The starting design is an antibody Fv modelled against a PqqD family protein from Microbacterium. Its CDR-H2 covers a largely hydrophobic patch of the target's sheet, CDR-H3 pairs backbone to backbone with a strand edge and reaches a helix, and CDR-L3 meets an exposed loop. All structures here are computed, and every verdict on binding comes from a prediction of the interface rather than a measurement.

Target sequence: MSGGRGFPLRLSANVVWTKTGDVVYVANAAGAHPFVLRALEGTAATIWEMLQDGPTEQALFSRIAKAYGVDPEAVIPEVRQFLADLRVGNLLAHDG

Starting design: VH: QVQLVQSGAEVKKPGSSVKVSCKASGGNFRTYVISWVRQAPGQGLEWMGGIIIIFGLTNYAQKFQGRVTITADESTSTAYMELSSLRSEDTAVYYCARQAPLVYRGGNRGRAGLDIWGQGTTVTVSS VL: QSALTQPASVSASPGQSITISCTGTSSDIGRYNYVSWYQQHPGKAPKLLIFDVSMRPSGVSHRFSGSKSGNTASLTISGLQAEDEADYYCASIDISSRTVFGTGTKVTVL

A model of the two together, with the target as the first chain:
Amino acid sequence: MSGGRGFPLRLSANVVWTKTGDVVYVANAAGAHPFVLRALEGTAATIWEMLQDGPTEQALFSRIAKAYGVDPEAVIPEVRQFLADLRVGNLLAHDG
Amino acid sequence: QVQLVQSGAEVKKPGSSVKVSCKASGGNFRTYVISWVRQAPGQGLEWMGGIIIIFGLTNYAQKFQGRVTITADESTSTAYMELSSLRSEDTAVYYCARQAPLVYRGGNRGRAGLDIWGQGTTVTVSS
Amino acid sequence: QSALTQPASVSASPGQSITISCTGTSSDIGRYNYVSWYQQHPGKAPKLLIFDVSMRPSGVSHRFSGSKSGNTASLTISGLQAEDEADYYCASIDISSRTVFGTGTKVTVL
């Protein structure tokens, strides 16, 4: 059972990104708005890399929780806020 | 201590082009978003366009679309703005300015404005 | 896309407070929290005072504060000082991700 959405999370079609050291830099090449460069550090960079596999939200919560040794329920609010921020920036596709 | 240093003043004839440089020091140039902003004598600030350097992505104000080209050279840490088909109303001080990337770390998701500005380059267009 | 509207000038005596308005539309100020404010002394480059509506960069006096309501952003300068005499510009981002500056406000300290 999914904790939020039952569908795989998908990056937006025109996302460009690169990893330099431990930082992920990301933008939407299709004139995404706002016109900004995002630098994902720490946990944000890790989550971004996990998103490349197209996980469901529940799978994502479980992987993050396992990676950091915490209860999956403890990560839900922060992870959902991050995903919402990515949707606002046209980096994550909208579902539903 | 990031600094942006621009090329010197230019006097141009109508119909010609000008290319202004903006050299960065003291930071990681490829992670900048560089905007170009001009100011005609006695007038306000006017955004011309910008570039997300690491990906070479540009966005231009509609007024300048087709006349302005913004580029960057990572090897010299220098951004450029070229304005073509100059007219007398293009007489202005031209500024480059940086926006640092929007950093996602530990809940900080702020978007800095244009926090570092070059000294400005005066371009005079006259017959 | 038109410039954001600011009053042409505002004046007050030292120690007083002033507020500068910056009026846009539902497609810029009313849509996004990307409002910034800049101070420009004569012959100098602009200096960032406020970003993201109300945030101050390190080194900017807490006498400067920002807010917005609807399509209008506001900059308040409290405890007005002689060095605050300058031009002030707001800026926002529109729906096409382009920066739009306000018309500018000259602040005079009487």

Numbering is sequential along each chain. Each variant is made from, and compared with, the parent sequence, meaning the best design so far.

## Variant 1: VH 50 and VL 97

Do VH Gly50 to Val and VL Ser97 to Phe improve complementarity with the target? No, predicted binding worsens, and the starting design remains the parent sequence.

Val50 in CDR-H2 packs against target Phe35, which glycine only grazes, but VH Val33 loses that same ring. In CDR-L3, Phe97 lies against target His33 and Pro34 without serine's hydrogen bonds to the loop backbone. Either mutation could be responsible.

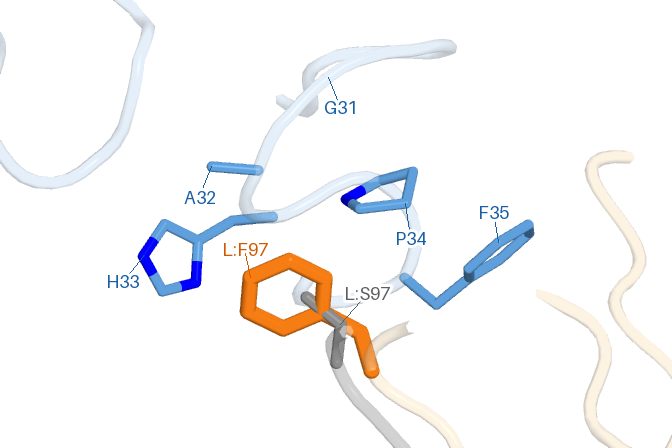
VL Ser97 to Phe, with the old side chain gray, the new one orange and target residues Gly31 to Phe35 blue. Each close-up shows one of several predicted models, with close polar atoms joined by dashes; some don't hold up in repeat predictions, and the text doesn't count them.

## Variant 2: VH 102

What does VH Leu102 to Asp do to target engagement? Engagement is predicted to be stronger, and Asp102 is carried forward.

This CDR-H3 residue keeps its backbone hydrogen bonds to target Leu37 and Ala39. Where leucine merely rests against target Arg38, aspartate forms a salt bridge, a plausible source of the gain. Nearby, VH Tyr104 switches its hydrogen bond from Arg38 to target Asp85, which also bonds to the backbone of VH Gly107.

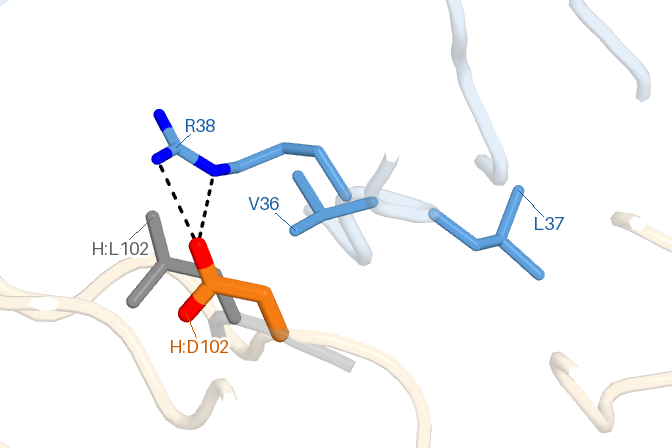
VH Leu102 to Asp beside target Val36, Leu37 and Arg38.

## Variant 3: VH 58 and 102

Is the binder worse than the parent sequence after VH Thr58 to Ala and VH Asp102 to Ser? Yes, it is predicted to bind far worse, so both are dropped.

Position 58 in CDR-H2 hardly reaches target Phe35 with either side chain. Ser102 preserves the backbone pairing but loses the salt bridge to target Arg38. That loss is the likelier cause, though it is not isolated, and a new salt bridge from VH Arg105 to target Glu41 does not rescue the variant.

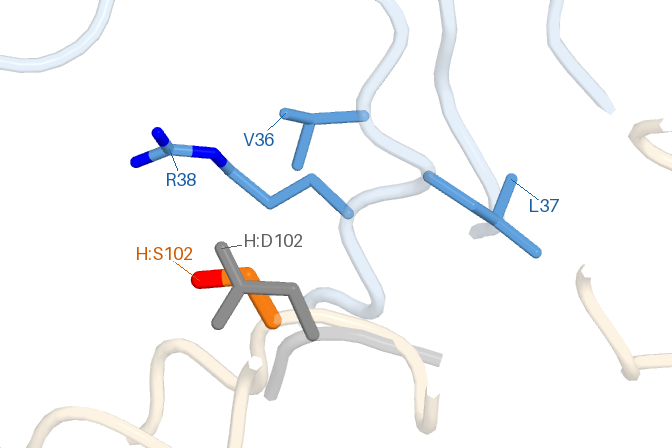
VH Asp102 to Ser beside target Val36, Leu37 and Arg38.

## Variant 4: VL 96

After VL Ser96 to Asn, how well does the design bind? About as well as before, by prediction, so serine stays.

Both small polar residues only brush target Gly31, suggesting that this CDR-L3 position contributes little.

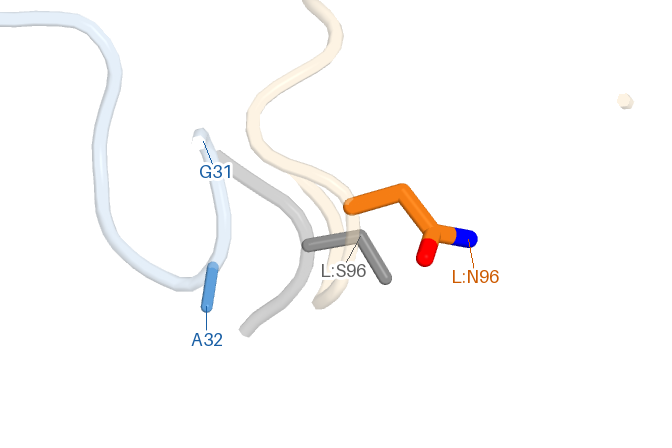
VL Ser96 to Asn near target Gly31 and Ala32.

## Variant 5: VL 95

Is VL Ile95 to Ser a good or bad idea for binding? Neither, really: computed binding holds steady, and the parent sequence stands.

Isoleucine skims target Ala32 and His33, while serine makes no lasting contact. A hydrophobic side chain so lightly buried probably has little to lose.

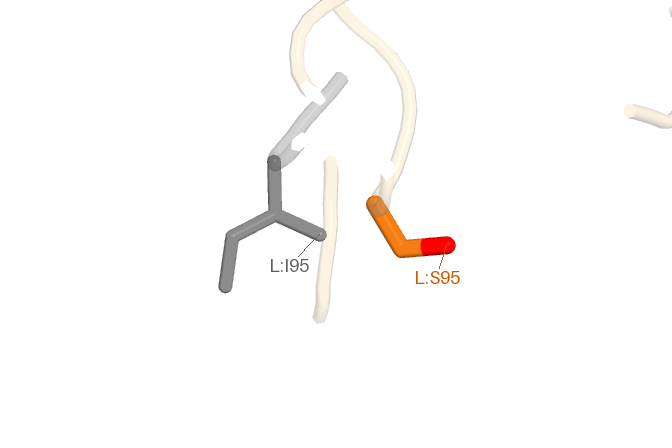
VL Ile95 to Ser, with the old binder laid onto the new pose and no target residue close enough to draw.

## Variant 6: VL 97

Does VL Ser97 to Gly weaken or strengthen binding? Neither; predicted binding is steady, and serine is retained.

In this parent, serine hydrogen-bonds to the backbone of target Gly31, His33 and Phe35, whereas glycine barely meets the loop. Those bonds appear dispensable, perhaps because water can replace them.

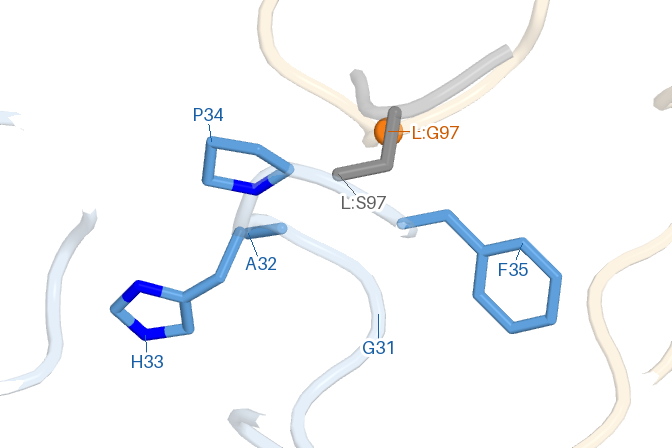
VL Ser97 to Gly beside the target loop from Gly31 to Phe35.

## Variant 7: VH 54 and 102

Do VH Ile54 to Ser and VH Asp102 to Pro improve the fit? No, predicted binding is far worse, and neither is kept.

The variant cannot be placed reliably on the target, so its contacts are unknown. Serine removes the CDR-H2 bulk that covers target Thr18, Tyr25 and Leu37. Proline lacks both a charge for target Arg38 and a backbone NH for strand pairing. Either change could undermine the interface.

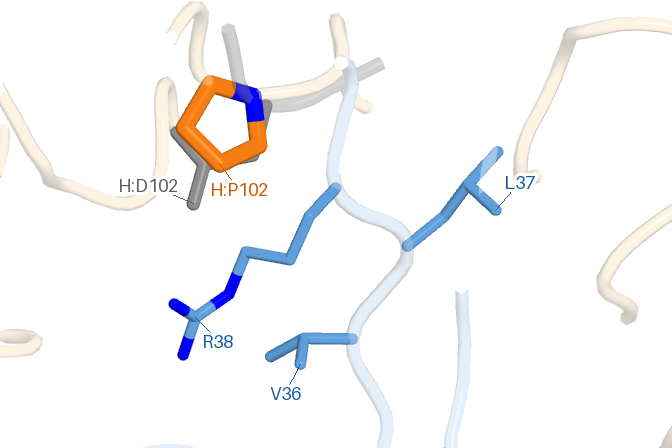
VH Asp102 to Pro with target Val36, Leu37 and Arg38.

## Variant 8: VH 52 and 107

What follows for target engagement from VH Ile52 to Leu and VH Gly107 to Leu? Weaker engagement is predicted, and the parent sequence is unchanged.

Leu52 in CDR-H2 keeps target Phe35 and Leu37 but misses Val36. Leu107 in CDR-H3 trades glycine's backbone bond to target Asp85 for packing against Ala44, Ile47, Glu78 and Phe82. The added packing may not repay the losses, but the two effects cannot be separated.

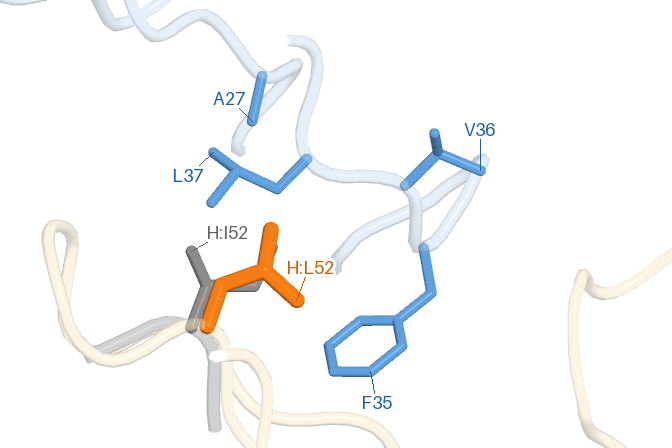
VH Ile52 to Leu among target Ala27, Phe35, Val36 and Leu37.

## Variant 9: VH 101 and 107

Do VH Pro101 to Trp and VH Gly107 to Lys make a worse binder than the parent sequence? Yes, a far worse one in the prediction, and both are discarded.

Proline sits against target Tyr25 and Leu37, and glycine's backbone bonds to target Asp85. Neither replacement holds any consistent contact. One or both larger residues may disturb the shape of CDR-H3.

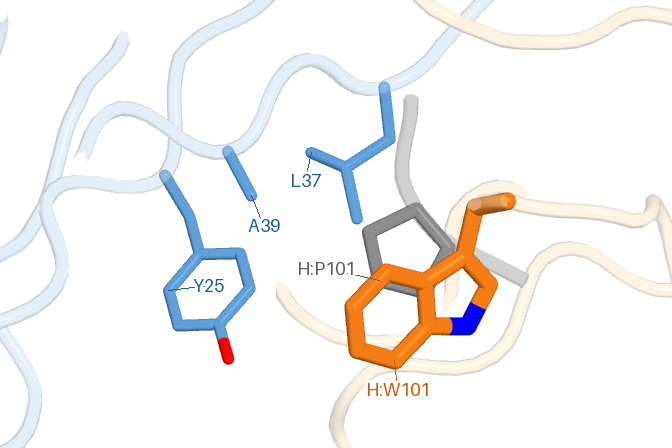
VH Pro101 to Trp near target Tyr25, Leu37 and Ala39.

## Variant 10: VH 31 and 108

How well does the design bind after VH Thr31 to Ile and VH Asn108 to Phe? It is predicted to bind better, and both mutations join Asp102 in the parent sequence.

Ile31 in CDR-H1 meets target Tyr25 as threonine does, but with a wholly nonpolar side chain. In CDR-H3, Asn108 touches target Val88, whereas Phe108 settles against Arg38, Leu40, Leu86 and Leu91. Burying a ring among these leucines plausibly outweighs the lost bond from VH Gly107 to target Asp85, although Ile31 may share the credit.

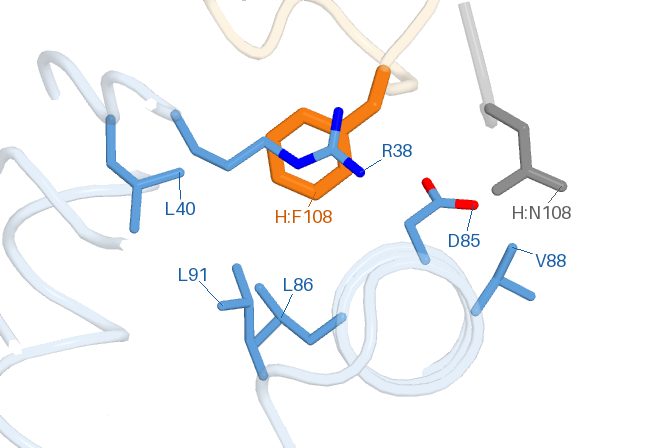
VH Asn108 to Phe among target Arg38, Leu40, Asp85, Leu86, Val88 and Leu91.

## Variant 11: VH 55 and 103

Is pairing VH Phe55 to Trp with VH Val103 to Met a good idea? No, computed affinity drops, so the pair is not adopted.

Trp55 in CDR-H2 covers the same stretch of sheet as phenylalanine and adds a hydrogen bond to target Thr18. Met103 in CDR-H3 keeps target Glu41 and adds Ala39. VH Ile54 does lose target Leu37, but the contacts offer no clear explanation for the decline.

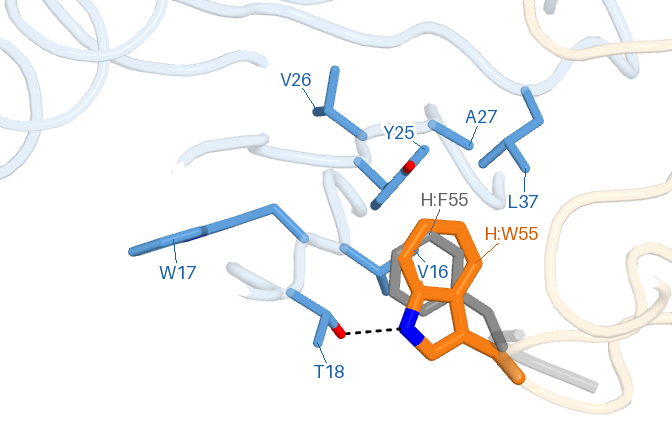
VH Phe55 to Trp against target Val16, Trp17, Thr18, Tyr25, Val26, Ala27 and Leu37.

## Variant 12: VH 102 and 106

Do VH Asp102 to Leu and VH Gly106 to Pro weaken or strengthen binding? They greatly weaken predicted binding, and neither is carried forward.

Leu102 keeps the backbone pairing and leans on target Arg38, while VH Phe108 loses Arg38 and Leu40, and VH Tyr104 loses its bond to target Asp85. Pro106 grazes target Thr43 instead of Asp85 and may constrain CDR-H3. The result fits the earlier preference for aspartate, though in this parent Asp102 shows no salt bridge.

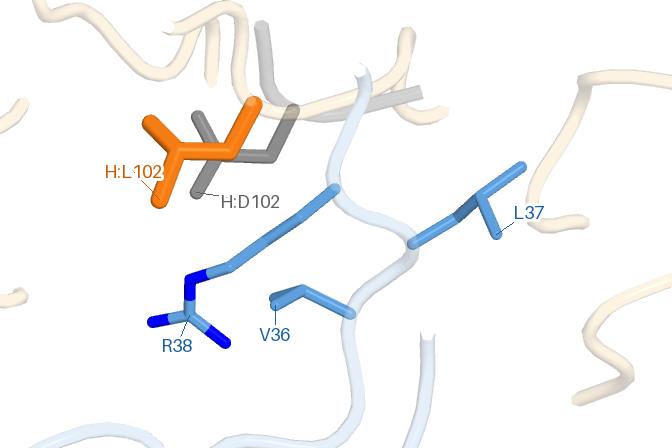
VH Asp102 to Leu beside target Val36, Leu37 and Arg38.

## Variant 13: VH 50 and 102

Do VH Gly50 to Asn and VH Asp102 to Gln improve complementarity? No, modelled binding worsens, and the parent sequence holds.

Asn50 gains packing against target Phe35 and Gln102 gains a hydrogen bond to target Arg38, while VH Val103 loses target Glu41. A neutral amide may be a poor substitute for negative charge near arginine, or position 50 may need to stay small.

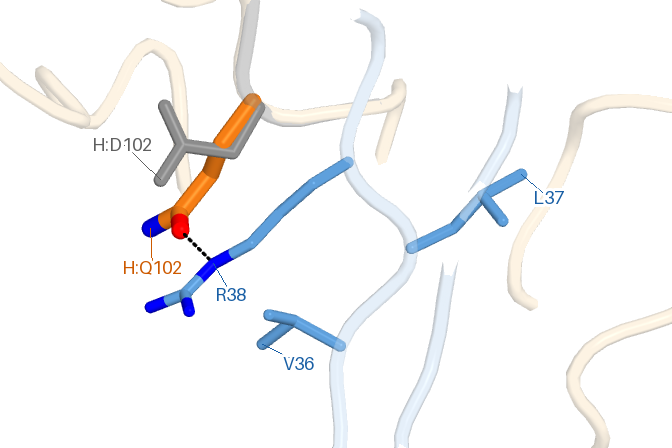
VH Asp102 to Gln beside target Val36, Leu37 and Arg38.

## Variant 14: VL 97

What is the consequence of VL Ser97 to Arg for engagement? No real change is predicted, so serine remains.

Arginine gives up serine's hydrogen bond to the target His33 backbone and lies against His33 and Pro34. With glycine also tolerated, this position seems permissive, which hints that Val50 is the costlier mutation in variant 1.

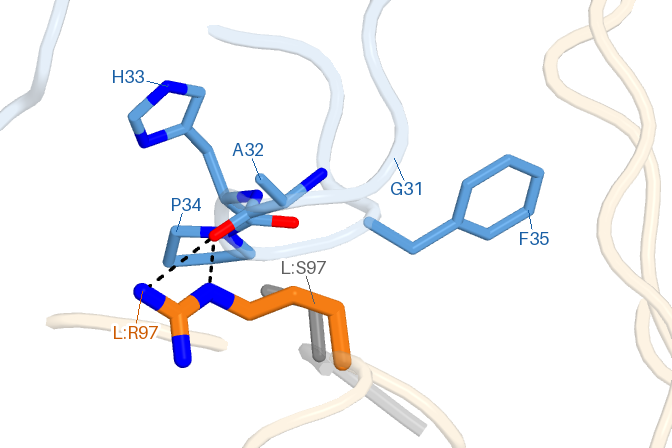
VL Ser97 to Arg beside the target loop from Gly31 to Phe35.

## Variant 15: VH 107 and 111

Is the binder worse than the parent sequence after VH Gly107 to Ser and VH Arg111 to Tyr? No, it is predicted to bind about the same, and neither is adopted.

Ser107, like glycine here, only skirts target Asp85. Tyr111 loses arginine's packing against target Val36, apparently a minor contact for CDR-H3.

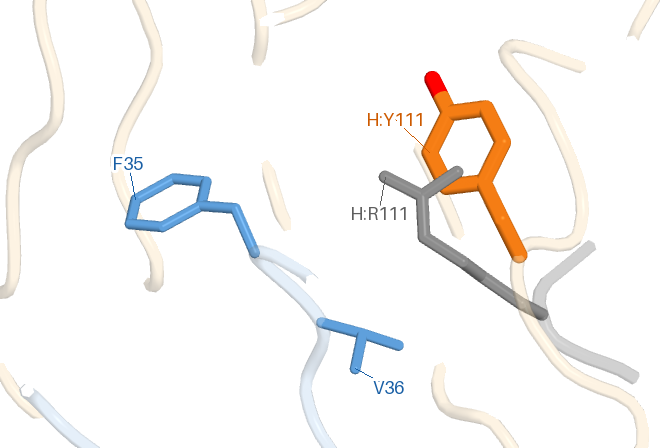
VH Arg111 to Tyr near target Phe35 and Val36.

## What the target wants

The best design overall is variant 10, carrying VH Thr31 to Ile, Leu102 to Asp and Asn108 to Phe. Its interface is modelled with confidence, and it is predicted to bind far better than the start.

Final design: VH: QVQLVQSGAEVKKPGSSVKVSCKASGGNFRIYVISWVRQAPGQGLEWMGGIIIIFGLTNYAQKFQGRVTITADESTSTAYMELSSLRSEDTAVYYCARQAPDVYRGGFRGRAGLDIWGQGTTVTVSS VL: QSALTQPASVSASPGQSITISCTGTSSDIGRYNYVSWYQQHPGKAPKLLIFDVSMRPSGVSHRFSGSKSGNTASLTISGLQAEDEADYYCASIDISSRTVFGTGTKVTVL

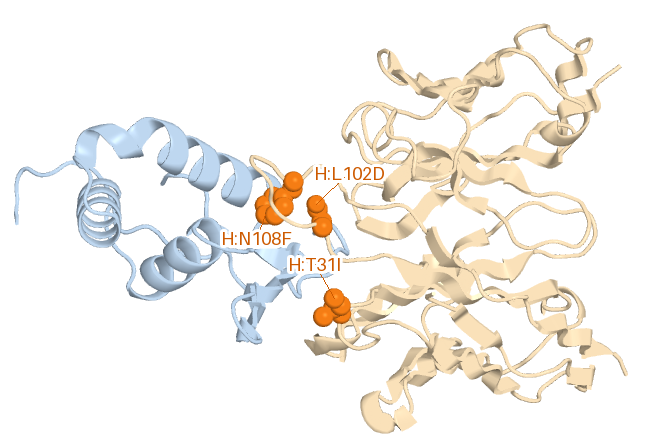
The final complex, with the target pale blue, the binder pale orange and side chains that differ from the start as orange spheres.

The predictions favor a VH-led interface. Hydrophobic Ile31, Ile52, Ile54 and Phe55 cover the target surface around Tyr25, Phe35 and Leu37, with compact Pro101 alongside. VH 102 needs a backbone able to pair with target Leu37 and Ala39, and preferably an aspartate near Arg38, even though the final model lacks the salt bridge. VH Tyr104 supplies a ring for target Leu40 and Phe82 and a hydrogen bond to Asp85. An aromatic residue at VH 108 appears to suit target Leu40, Leu86 and Leu91.

The predictions argue against giving up Asp102, enlarging VH 50, 55, 101 or 103, shrinking VH 54, or placing proline at VH 106 or a large residue at VH 107, although most of that evidence comes from paired mutations. Single mutations at VL 95 to 97 leave predicted binding about the same, and extra contacts alone do not ensure a gain.